The starting design was a 64-residue minibinder set against a YgiT-type zinc finger domain-containing protein from Clostridia.

Target sequence: MKNDQSICPVCGGTLEEKLIQLDFRYKGRLIVIEGVPAQVCKDCGEQLISARTSKDIDVLLDSDIKPIKQINVPVLPFRHIAQA

Starting design: PIKYIRTRLFKKNSKTTGVLIDFEGKIYLLIIEEDGKFYFYVFTSKDDLYKFLEDNDFVIRINQ

Folding the sequences together gives this model.
Amino acid sequence: MKNDQSICPVCGGTLEEKLIQLDFRYKGRLIVIEGVPAQVCKDCGEQLISARTSKDIDVLLDSDIKPIKQINVPVLPFRHIAQA
Amino acid sequence: PIKYIRTRLFKKNSKTTGVLIDFEGKIYLLIIEEDGKFYFYVFTSKDDLYKFLEDNDFVIRINQ
Repeated sequence: MKNDQSICPVCGGTLEEKLIQLDFRYKGRLIVIEGVPAQVCKDCGEQLISARTSKDIDVLLDSDIKPIKQINVPVLPFRHIAQA
Repeated sequence: PIKYIRTRLFKKNSKTTGVLIDFEGKIYLLIIEEDGKFYFYVFTSKDDLYKFLEDNDFVIRINQ
């Protein structure tokens, strides 16, 4: 039951319930989590998660669940002129 | 060098906001109310932080 149509605290727009992707560093590794429940503003794009969702992510990160896939992430040097 | 991570919080149905800083094993929380008053908290446990946030209807911003 959805009963929490909320106003975006940043812009006053309308928040929608969506599943989103998060990427962040955790213990020195880049981690991606798919399917995270969030509120996303239709007008400004702000993404908000509940404290419960954040806690569930922490539990997931400490679990033995194996990654479903691996991705390649390009690493770009800021000062690469000398390499040209 | 800058050695902090900052996370914004918003209180449901309010203009009250907050800033979380996770720094060197402690979690610092500054709450800013719409009248300009502010409150400062220190947590050493994420469980205590999450309980506080849930009890006070805070949500966590992830676009920074």

The binder's fifth strand ran along a target strand, with I60 and I62 pairing backbone to backbone with target I49 and Q47. Binder F10, V59 and R61 gathered around target L48. From the binder's first helix, K46, Y50 and L53 met the target helix spanning A51 to D58, while binder K12 reached target D4 from a loop.

All structures and binding effects described here were computed, and none was measured. Each variant was built on the working design, the best found up to that point, and compared with it.

## Variant 1: K46→L and Y50→R

Binder K46 formed a salt bridge with target D58. Y50 lay across target A51, S54, K55 and D58, hydrogen bonding to S54 and D58. Together, K46→L and Y50→R left a much weaker predicted binder, and were dropped.

L46 only grazed target D58, while R50 took over the salt bridge and kept the bonds to S54. Relocating the charge apparently could not compensate for losing the lysine and the aromatic ring.

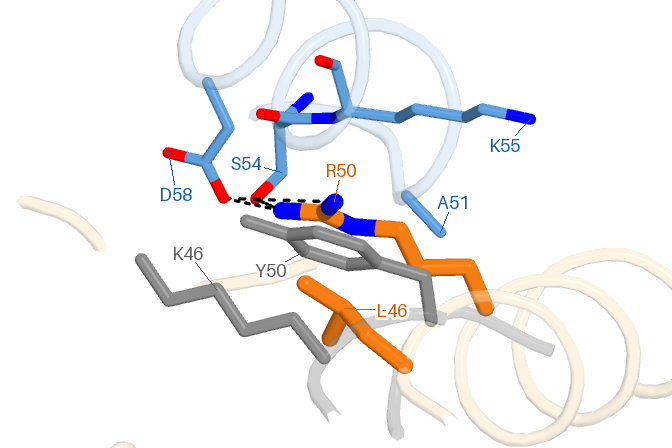
Y50→R and K46→L beside target A51, S54, K55 and D58, with old side chains gray, new ones orange and target residues blue. Each close-up shows one of several predicted models, with close polar atoms joined by dashes; the description keeps to bonds found in a majority of the models.

## Variant 2: K12→R and E54→S

Binder K12 paired with target D4, and E54 brushed target A51 and R52. With K12→R and E54→S, predicted affinity stayed near baseline, so the working design stood.

R12 rested against target Q5 instead, S54 remained marginal, and binder Y50 lost its bond to the target S54 backbone. The D4 salt bridge seemed dispensable, as exposed ion pairs often are.

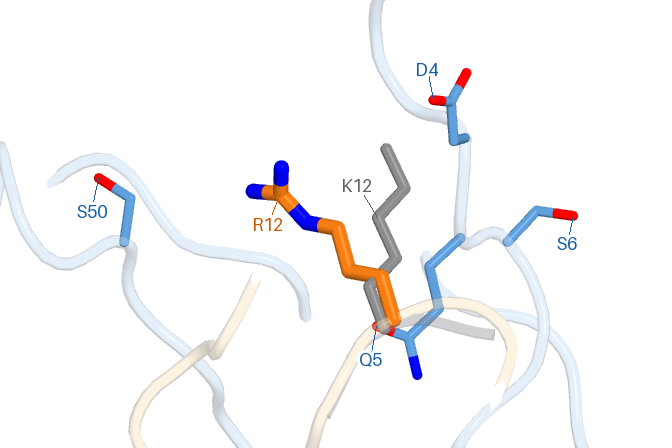
K12→R near target D4, Q5, S6 and S50.

## Variant 3: L53→R and R61→E

Binder L53 touched target A51, while R61 lay against target L48 and formed a salt bridge with E46. After L53→R and R61→E, modelled binding was essentially unchanged, and neither was kept.

E61 put like charges together at target E46, and binder Y50 lost its bonds to target S54. However, R53 bonded to that serine, and binder F58 gained a backbone bond to target A51. Gains and losses may have cancelled.

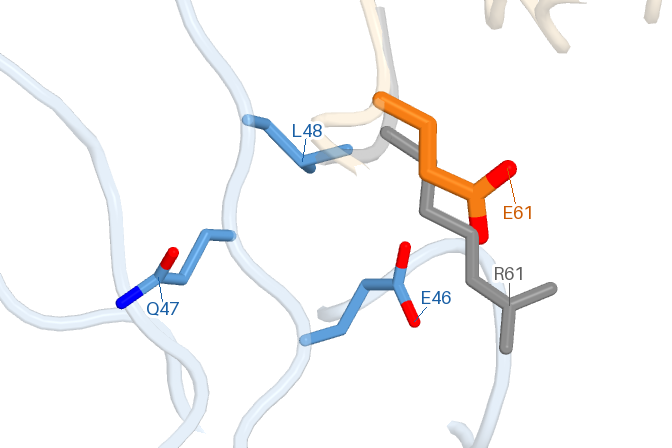
R61→E beside target E46, Q47 and L48.

## Variant 4: L53→A, E54→G and R61→Q

Binder L53 and E54 bordered target A51, and R61 paired with target E46. The affinity predicted for L53→A, E54→G and R61→Q trailed that of the working design, which was retained.

Q61 still hydrogen bonded to target E46, but A53 and G54 hardly reached A51, and binder Y50 lost its bonds to target S54. Reduced packing and a helix-loosening glycine were plausible causes.

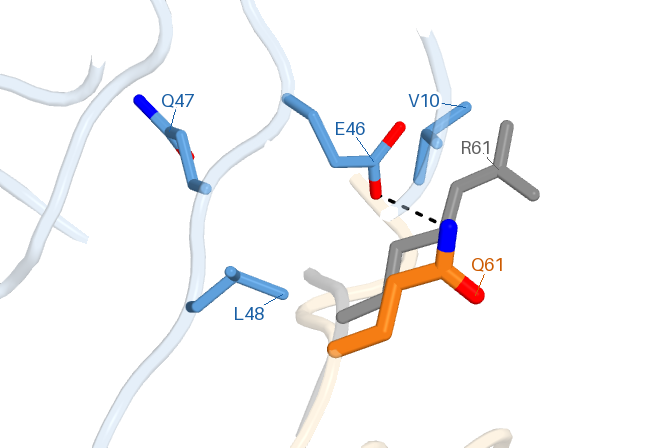
R61→Q among target V10, E46, Q47 and L48.

## Variant 5: Y50→F and N63→R

Binder Y50 hydrogen bonded to target S54 and D58, whereas N63 had no steady partner. Y50→F with N63→R gave a weaker predicted binder and was set aside.

F50 still covered target A51, S54 and K55 but made no hydrogen bonds, and R63 found no partner. This suggested that the tyrosine hydroxyl mattered, although the arginine could have contributed.

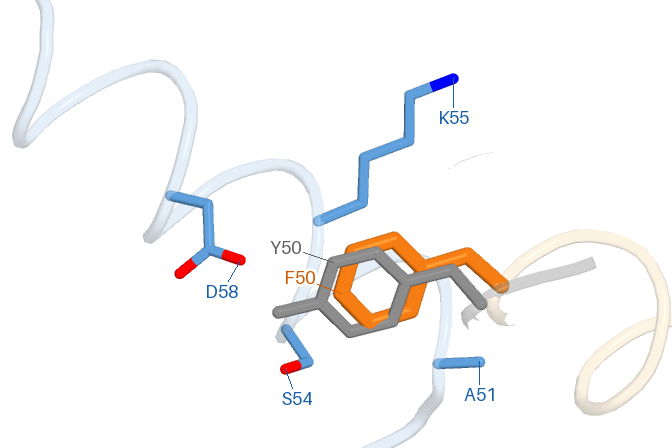
Y50→F against target A51, S54, K55 and D58.

## Variant 6: F10→Y and N63→T

Binder F10 sat on the nonpolar patch of target P9, V10 and L48, while loop residue N63 was unengaged. F10→Y and N63→T raised predicted affinity, and this variant became the working design.

Y10 covered the same patch, T63 made no lasting contact, and binder I60 lost its packing against target I49. These contacts did not explain the gain.

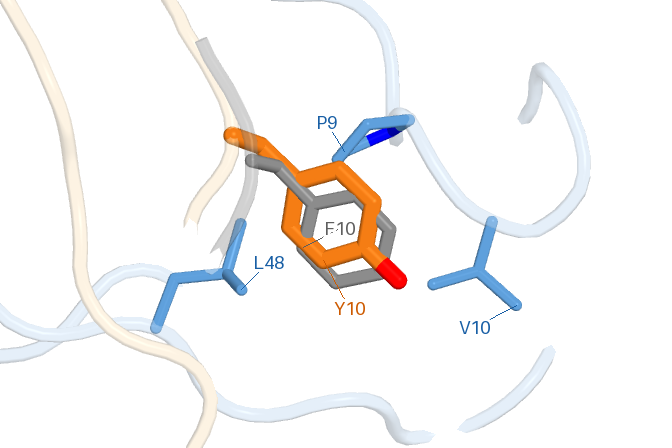
F10→Y over target P9, V10 and L48.

## Variant 7: Y10→R and Y50→K

Binder Y10 covered target P9, V10 and L48, and Y50 lay along the target helix. After Y10→R and Y50→K, predicted binding fell sharply, and both were discarded.

The variant could not be placed reliably on the target. Exchanging both rings for flexible, charged chains probably removed too much packing surface.

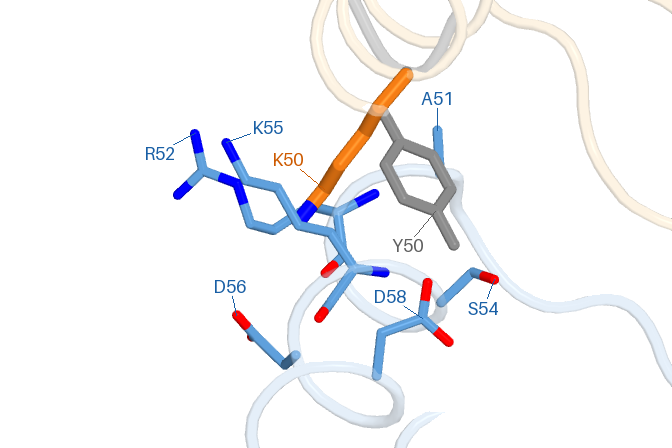
Y50→K, laid onto the earlier design's pose, near target A51, S54, K55 and D58.

## Variant 8: K46→Y, V59→F and I60→R

Binder K46 paired with target D58, V59 touched target L48, and I60 bonded to the target I49 backbone. The affinity computed for K46→Y, V59→F and I60→R fell far short of the working design's, so none was adopted.

F59 spread across target Q39, L48, I49 and S50, and R60 preserved the strand pairing. Y46 hydrogen bonded to target D58, but binder Y50 lost its bonds to target S54 and D58. The added bulk may have shifted Y50 out of position.

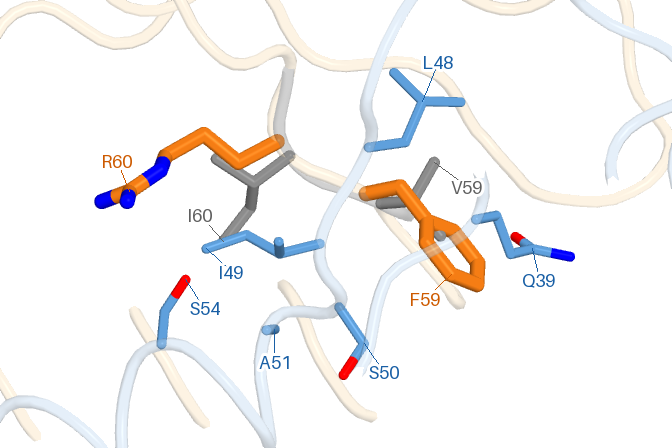
V59→F and I60→R near target Q39, L48, I49 and S50.

## Variant 9: Y50→Q and F58→W

Binder Y50 spanned target A51 to D58, while F58, on the fifth strand, just skimmed A51. Y50→Q and F58→W produced a much weaker predicted binder and were rejected.

Q50 bonded to the target A51 backbone and touched K55, but no longer engaged S54 or D58. W58 stayed peripheral, and binder L53 lost contact with target A51. Glutamine seemed to offer polarity without the ring's coverage.

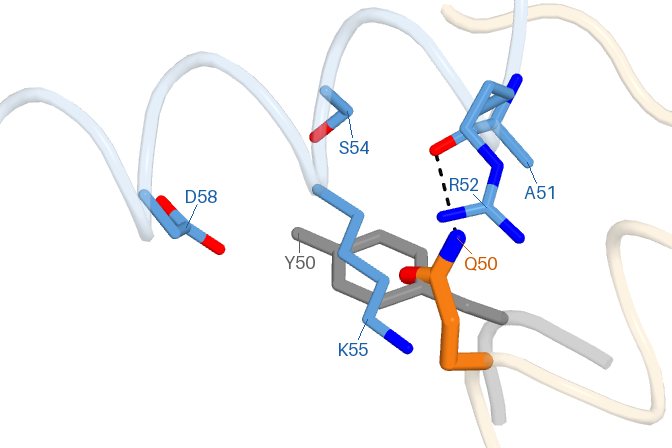
Y50→Q beside target A51, S54, K55 and D58.

## Variant 10: L53→Y and F58→E

Binder L53 rested on target A51, which F58 approached only lightly. L53→Y and F58→E greatly lowered predicted affinity and were not kept.

No dependable binding geometry emerged, so the cause was uncertain. Tyrosine may have crowded the helix contact, or glutamate may have unsettled the binder's strand.

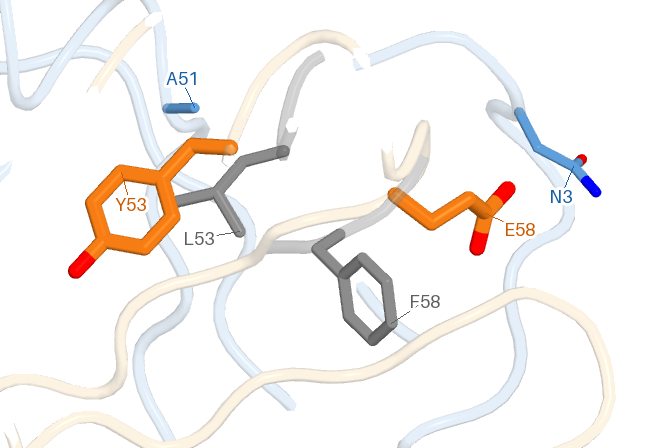
F58→E and L53→Y near target N3 and A51.

## Variant 11: Y50→M and V59→F

Binder Y50 both covered and hydrogen bonded to the target helix, and V59 met target L48. Following Y50→M and V59→F, modelled binding was greatly reduced, and the working design stayed.

M50 touched only target A51 and S54, without hydrogen bonds, while F59 reached L48 and S50. Binder L53 and Q64 lost their links to target A51 and D23, respectively. Nonpolar bulk appeared a poor substitute for tyrosine, though F59 may have shared responsibility.

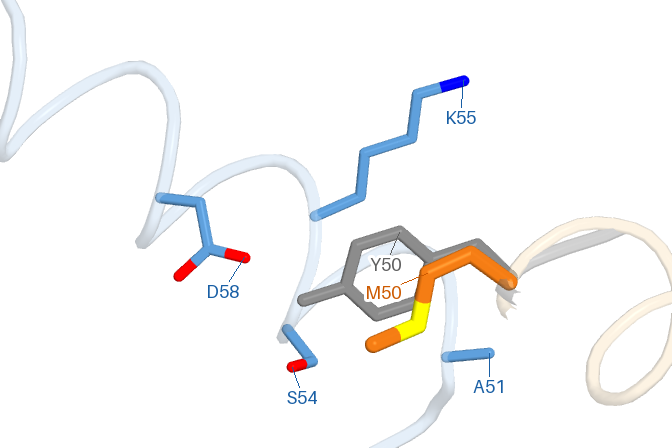
Y50→M against target A51, S54, K55 and D58.

## Variant 12: D47→I and L53→V

On the binder helix, D47 grazed target K55 and L53 contacted target A51. Predicted affinity with D47→I and L53→V was below the working design's, and both were dropped.

V53 still touched target A51, I47 had no stable partner, and binder I60 regained contact with target I49. With little lost at the interface, the cost may have come from placing beta-branched residues in a helix.

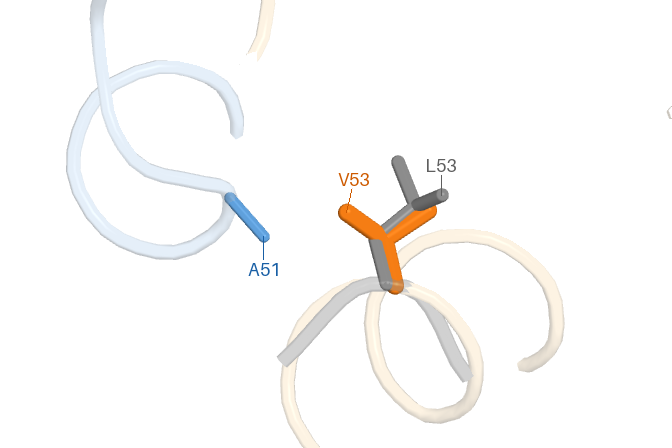
L53→V beside target A51.

## Variant 13: Y10→P, E54→K and F58→N

Binder Y10 lay over target P9, V10 and L48, while E54 and F58 sat at the fringe near target A51. Y10→P, E54→K and F58→N left a far weaker predicted binder, and none was carried forward.

The modelled placement was unreliable. Proline removes both the ring and a backbone hydrogen bond donor, so it may have disrupted the binder's first strand, but its effect was not isolated.

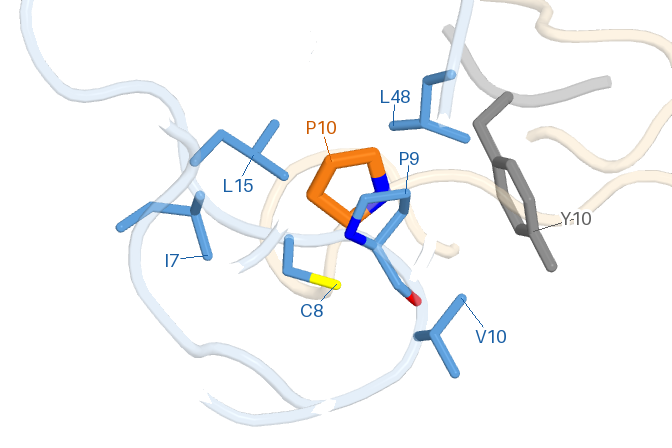
Y10→P, laid onto the earlier design's pose, near target P9, V10 and L48.

## Variant 14: V59→A and Q64→G

Binder V59 leaned on target L48, and the terminal Q64 touched target L22 and bonded to the D23 backbone. V59→A and Q64→G cut predicted affinity steeply and were discarded.

A59 scarcely reached target L48 and I49, and G64 had no persistent contact. Trimming both side chains probably loosened the paired strand at either end.

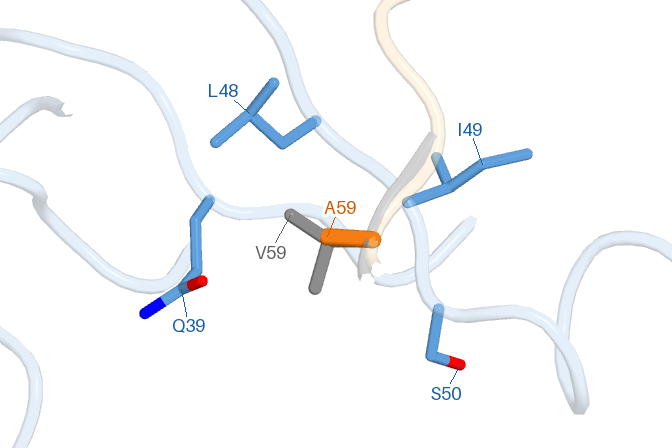
V59→A near target Q39, L48, I49 and S50.

## Variant 15: V59→L, I60→L and I62→V

Binder V59 touched target L48, I60 paired with target I49, and I62 paired with target Q47 while contacting L22 and I49. After V59→L, I60→L and I62→V, predicted binding improved, and all three entered the working design.

L59 extended to target S50, L60 added packing against I49, A51 and S54, and V62 preserved the old contacts. Binder T63 now met target E46 and bonded to the Q47 backbone, although binder Y50 lost its bond to the target S54 backbone. A closer fit along the strand was the likely benefit.

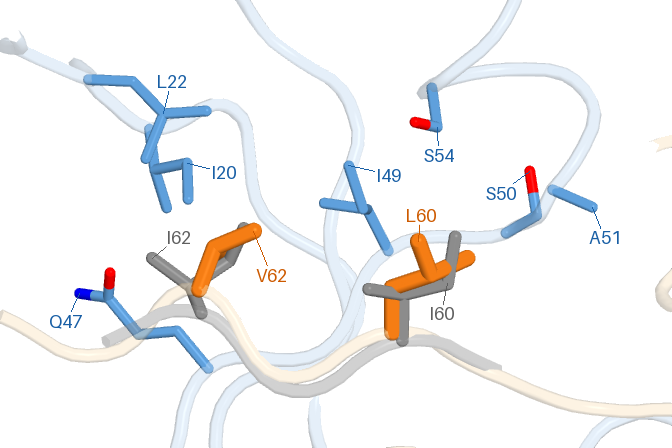
I60→L and I62→V among target L22, Q47, I49, A51 and S54.

## Variant 16: I5→K and L60→I

Binder I5, on the first strand, had no steady target contact. L60 paired with the target I49 backbone and rested against I49, A51 and S54. The affinity predicted for I5→K and L60→I exceeded that of the working design, so both were carried forward.

K5 made no lasting contact either, and I60 kept only the backbone pairing, leaving the gain unexplained by contacts. Isoleucine's preference for strands or lysine's effect on the binder surface might have helped. Leucine's extra packing was apparently not essential.

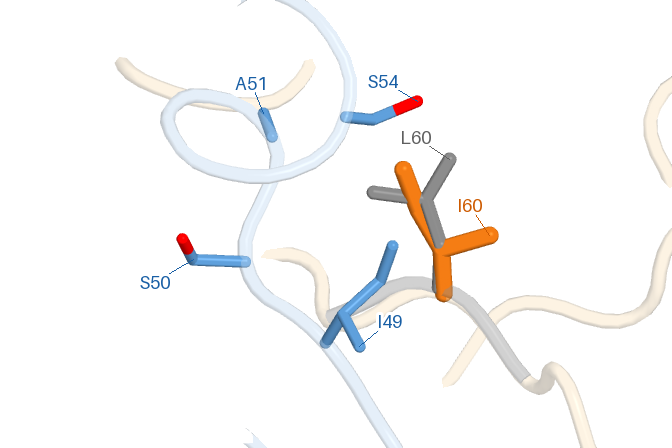
L60→I beside target I49, S50, A51 and S54.

## Variant 17: Y10→M, N13→Q and L59→Y

Binder Y10 covered target P9, V10 and L48, the N13 backbone bonded to target Q5, and L59 touched Q5 and L48. Y10→M, N13→Q and L59→Y yielded a much weaker predicted binder and were set aside.

M10 reached the same patch, but Q13 lost the bond and Y59 traded target Q5 for S50. Binder K12 gained contacts with target Q5, Q39 and L48, while binder E54 lost a salt bridge to target R52. The rearrangement suggested a poorer fit around target L48.

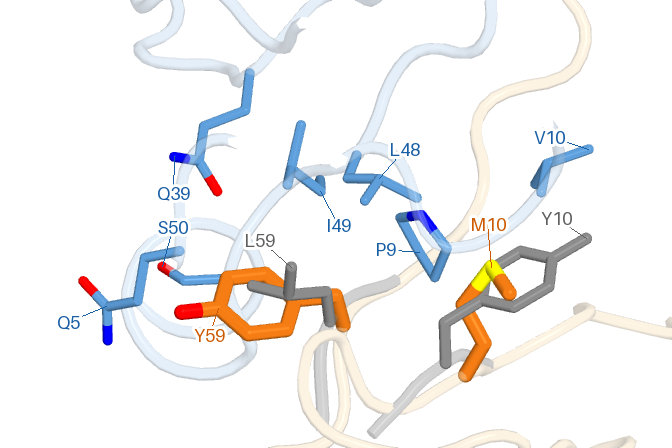
L59→Y and Y10→M near target Q5, P9, V10, L48 and S50.

## Variant 18: Y10→V, K46→I and F58→I

Binder Y10 sat on the patch around target V10, K46 paired with target D58, and F58 brushed target A51. Y10→V, K46→I and F58→I lowered predicted affinity and were not adopted.

The new valine touched target P9 and L48 but missed V10, I46 lost the salt bridge, and I58 made no regular contact. Added packing from binder L53, L59 and I60 seemingly could not offset these losses.

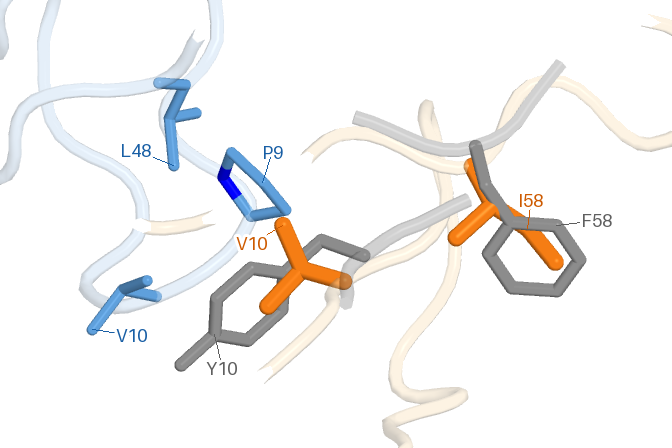
Y10→V and F58→I, shown with target P9, V10 and L48.

## Variant 19: Y10→Q, Y50→H and L59→V

Binder Y10 and L59 shared target L48, while Y50 engaged the target helix from A51 to D58. After Y10→Q, Y50→H and L59→V, computed binding was much reduced, and the working design was retained.

Q10 touched only target P9, and V59 only L48. H50 kept target K55 and a bond to D58 but lost A51 and S54. Thinner coverage of both surfaces probably accounted for the drop.

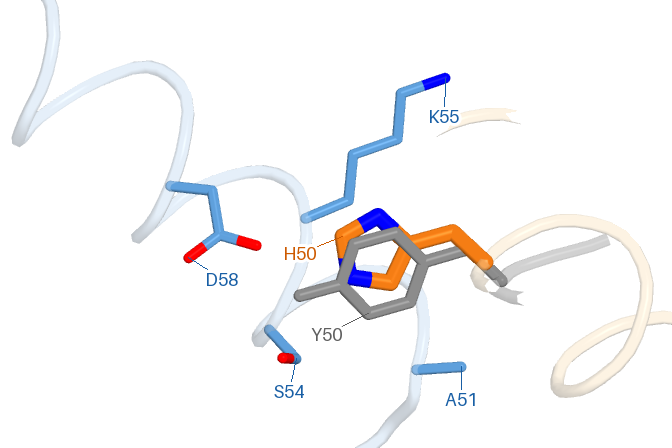
Y50→H beside target A51, S54, K55 and D58.

## What this target wants

The best design overall was variant 16, which differed from the start by I5→K, F10→Y, V59→L, I62→V and N63→T. It was predicted to bind far better than the starting design, with a confidently modelled interface.

Final design: PIKYKRTRLYKKNSKTTGVLIDFEGKIYLLIIEEDGKFYFYVFTSKDDLYKFLEDNDFLIRVTQ

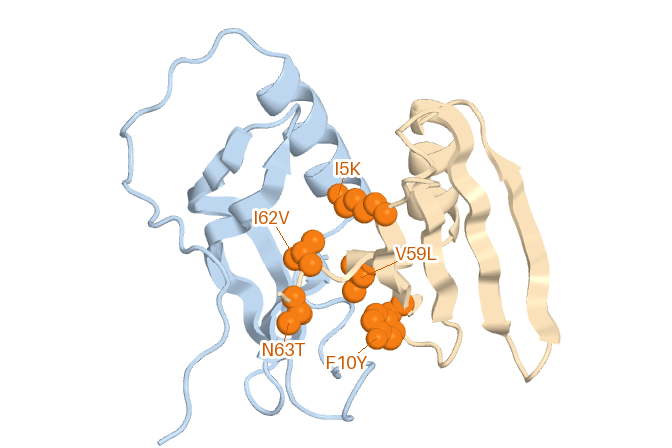
The whole final complex, with the target pale blue, the binder pale orange and side chains that differ from the start as orange spheres.

The predictions favored tyrosine at binder position 50, where a ring could cover target A51 and K55 while its hydroxyl reached S54 and D58. Every variant replacing it fared worse, as did every variant removing binder K46, the salt-bridge partner of target D58. They also favored an aromatic residue at binder position 10, over target P9, V10 and L48. Since mutations always came in groups, these individual preferences remained inferences.

Along the target strand, the predictions favored backbone pairing from binder positions 60 and 62 to target I49 and Q47, with medium-sized aliphatic side chains: L59, I60 and V62. In the final design, binder R61 and T63 engaged target E46, N13 bonded to target Q5, and E54 paired with target R52. The salt bridges from binder positions 12 and 61 appeared negotiable.

The changes to avoid, by these predictions, were giving up either tyrosine ring, putting alanine or an aromatic residue at binder position 59, and placing glycine or additional beta-branched residues in the binder helix. Extra contacts offered little when they came at the expense of binder Y50's hydrogen bonds or the fit around target L48.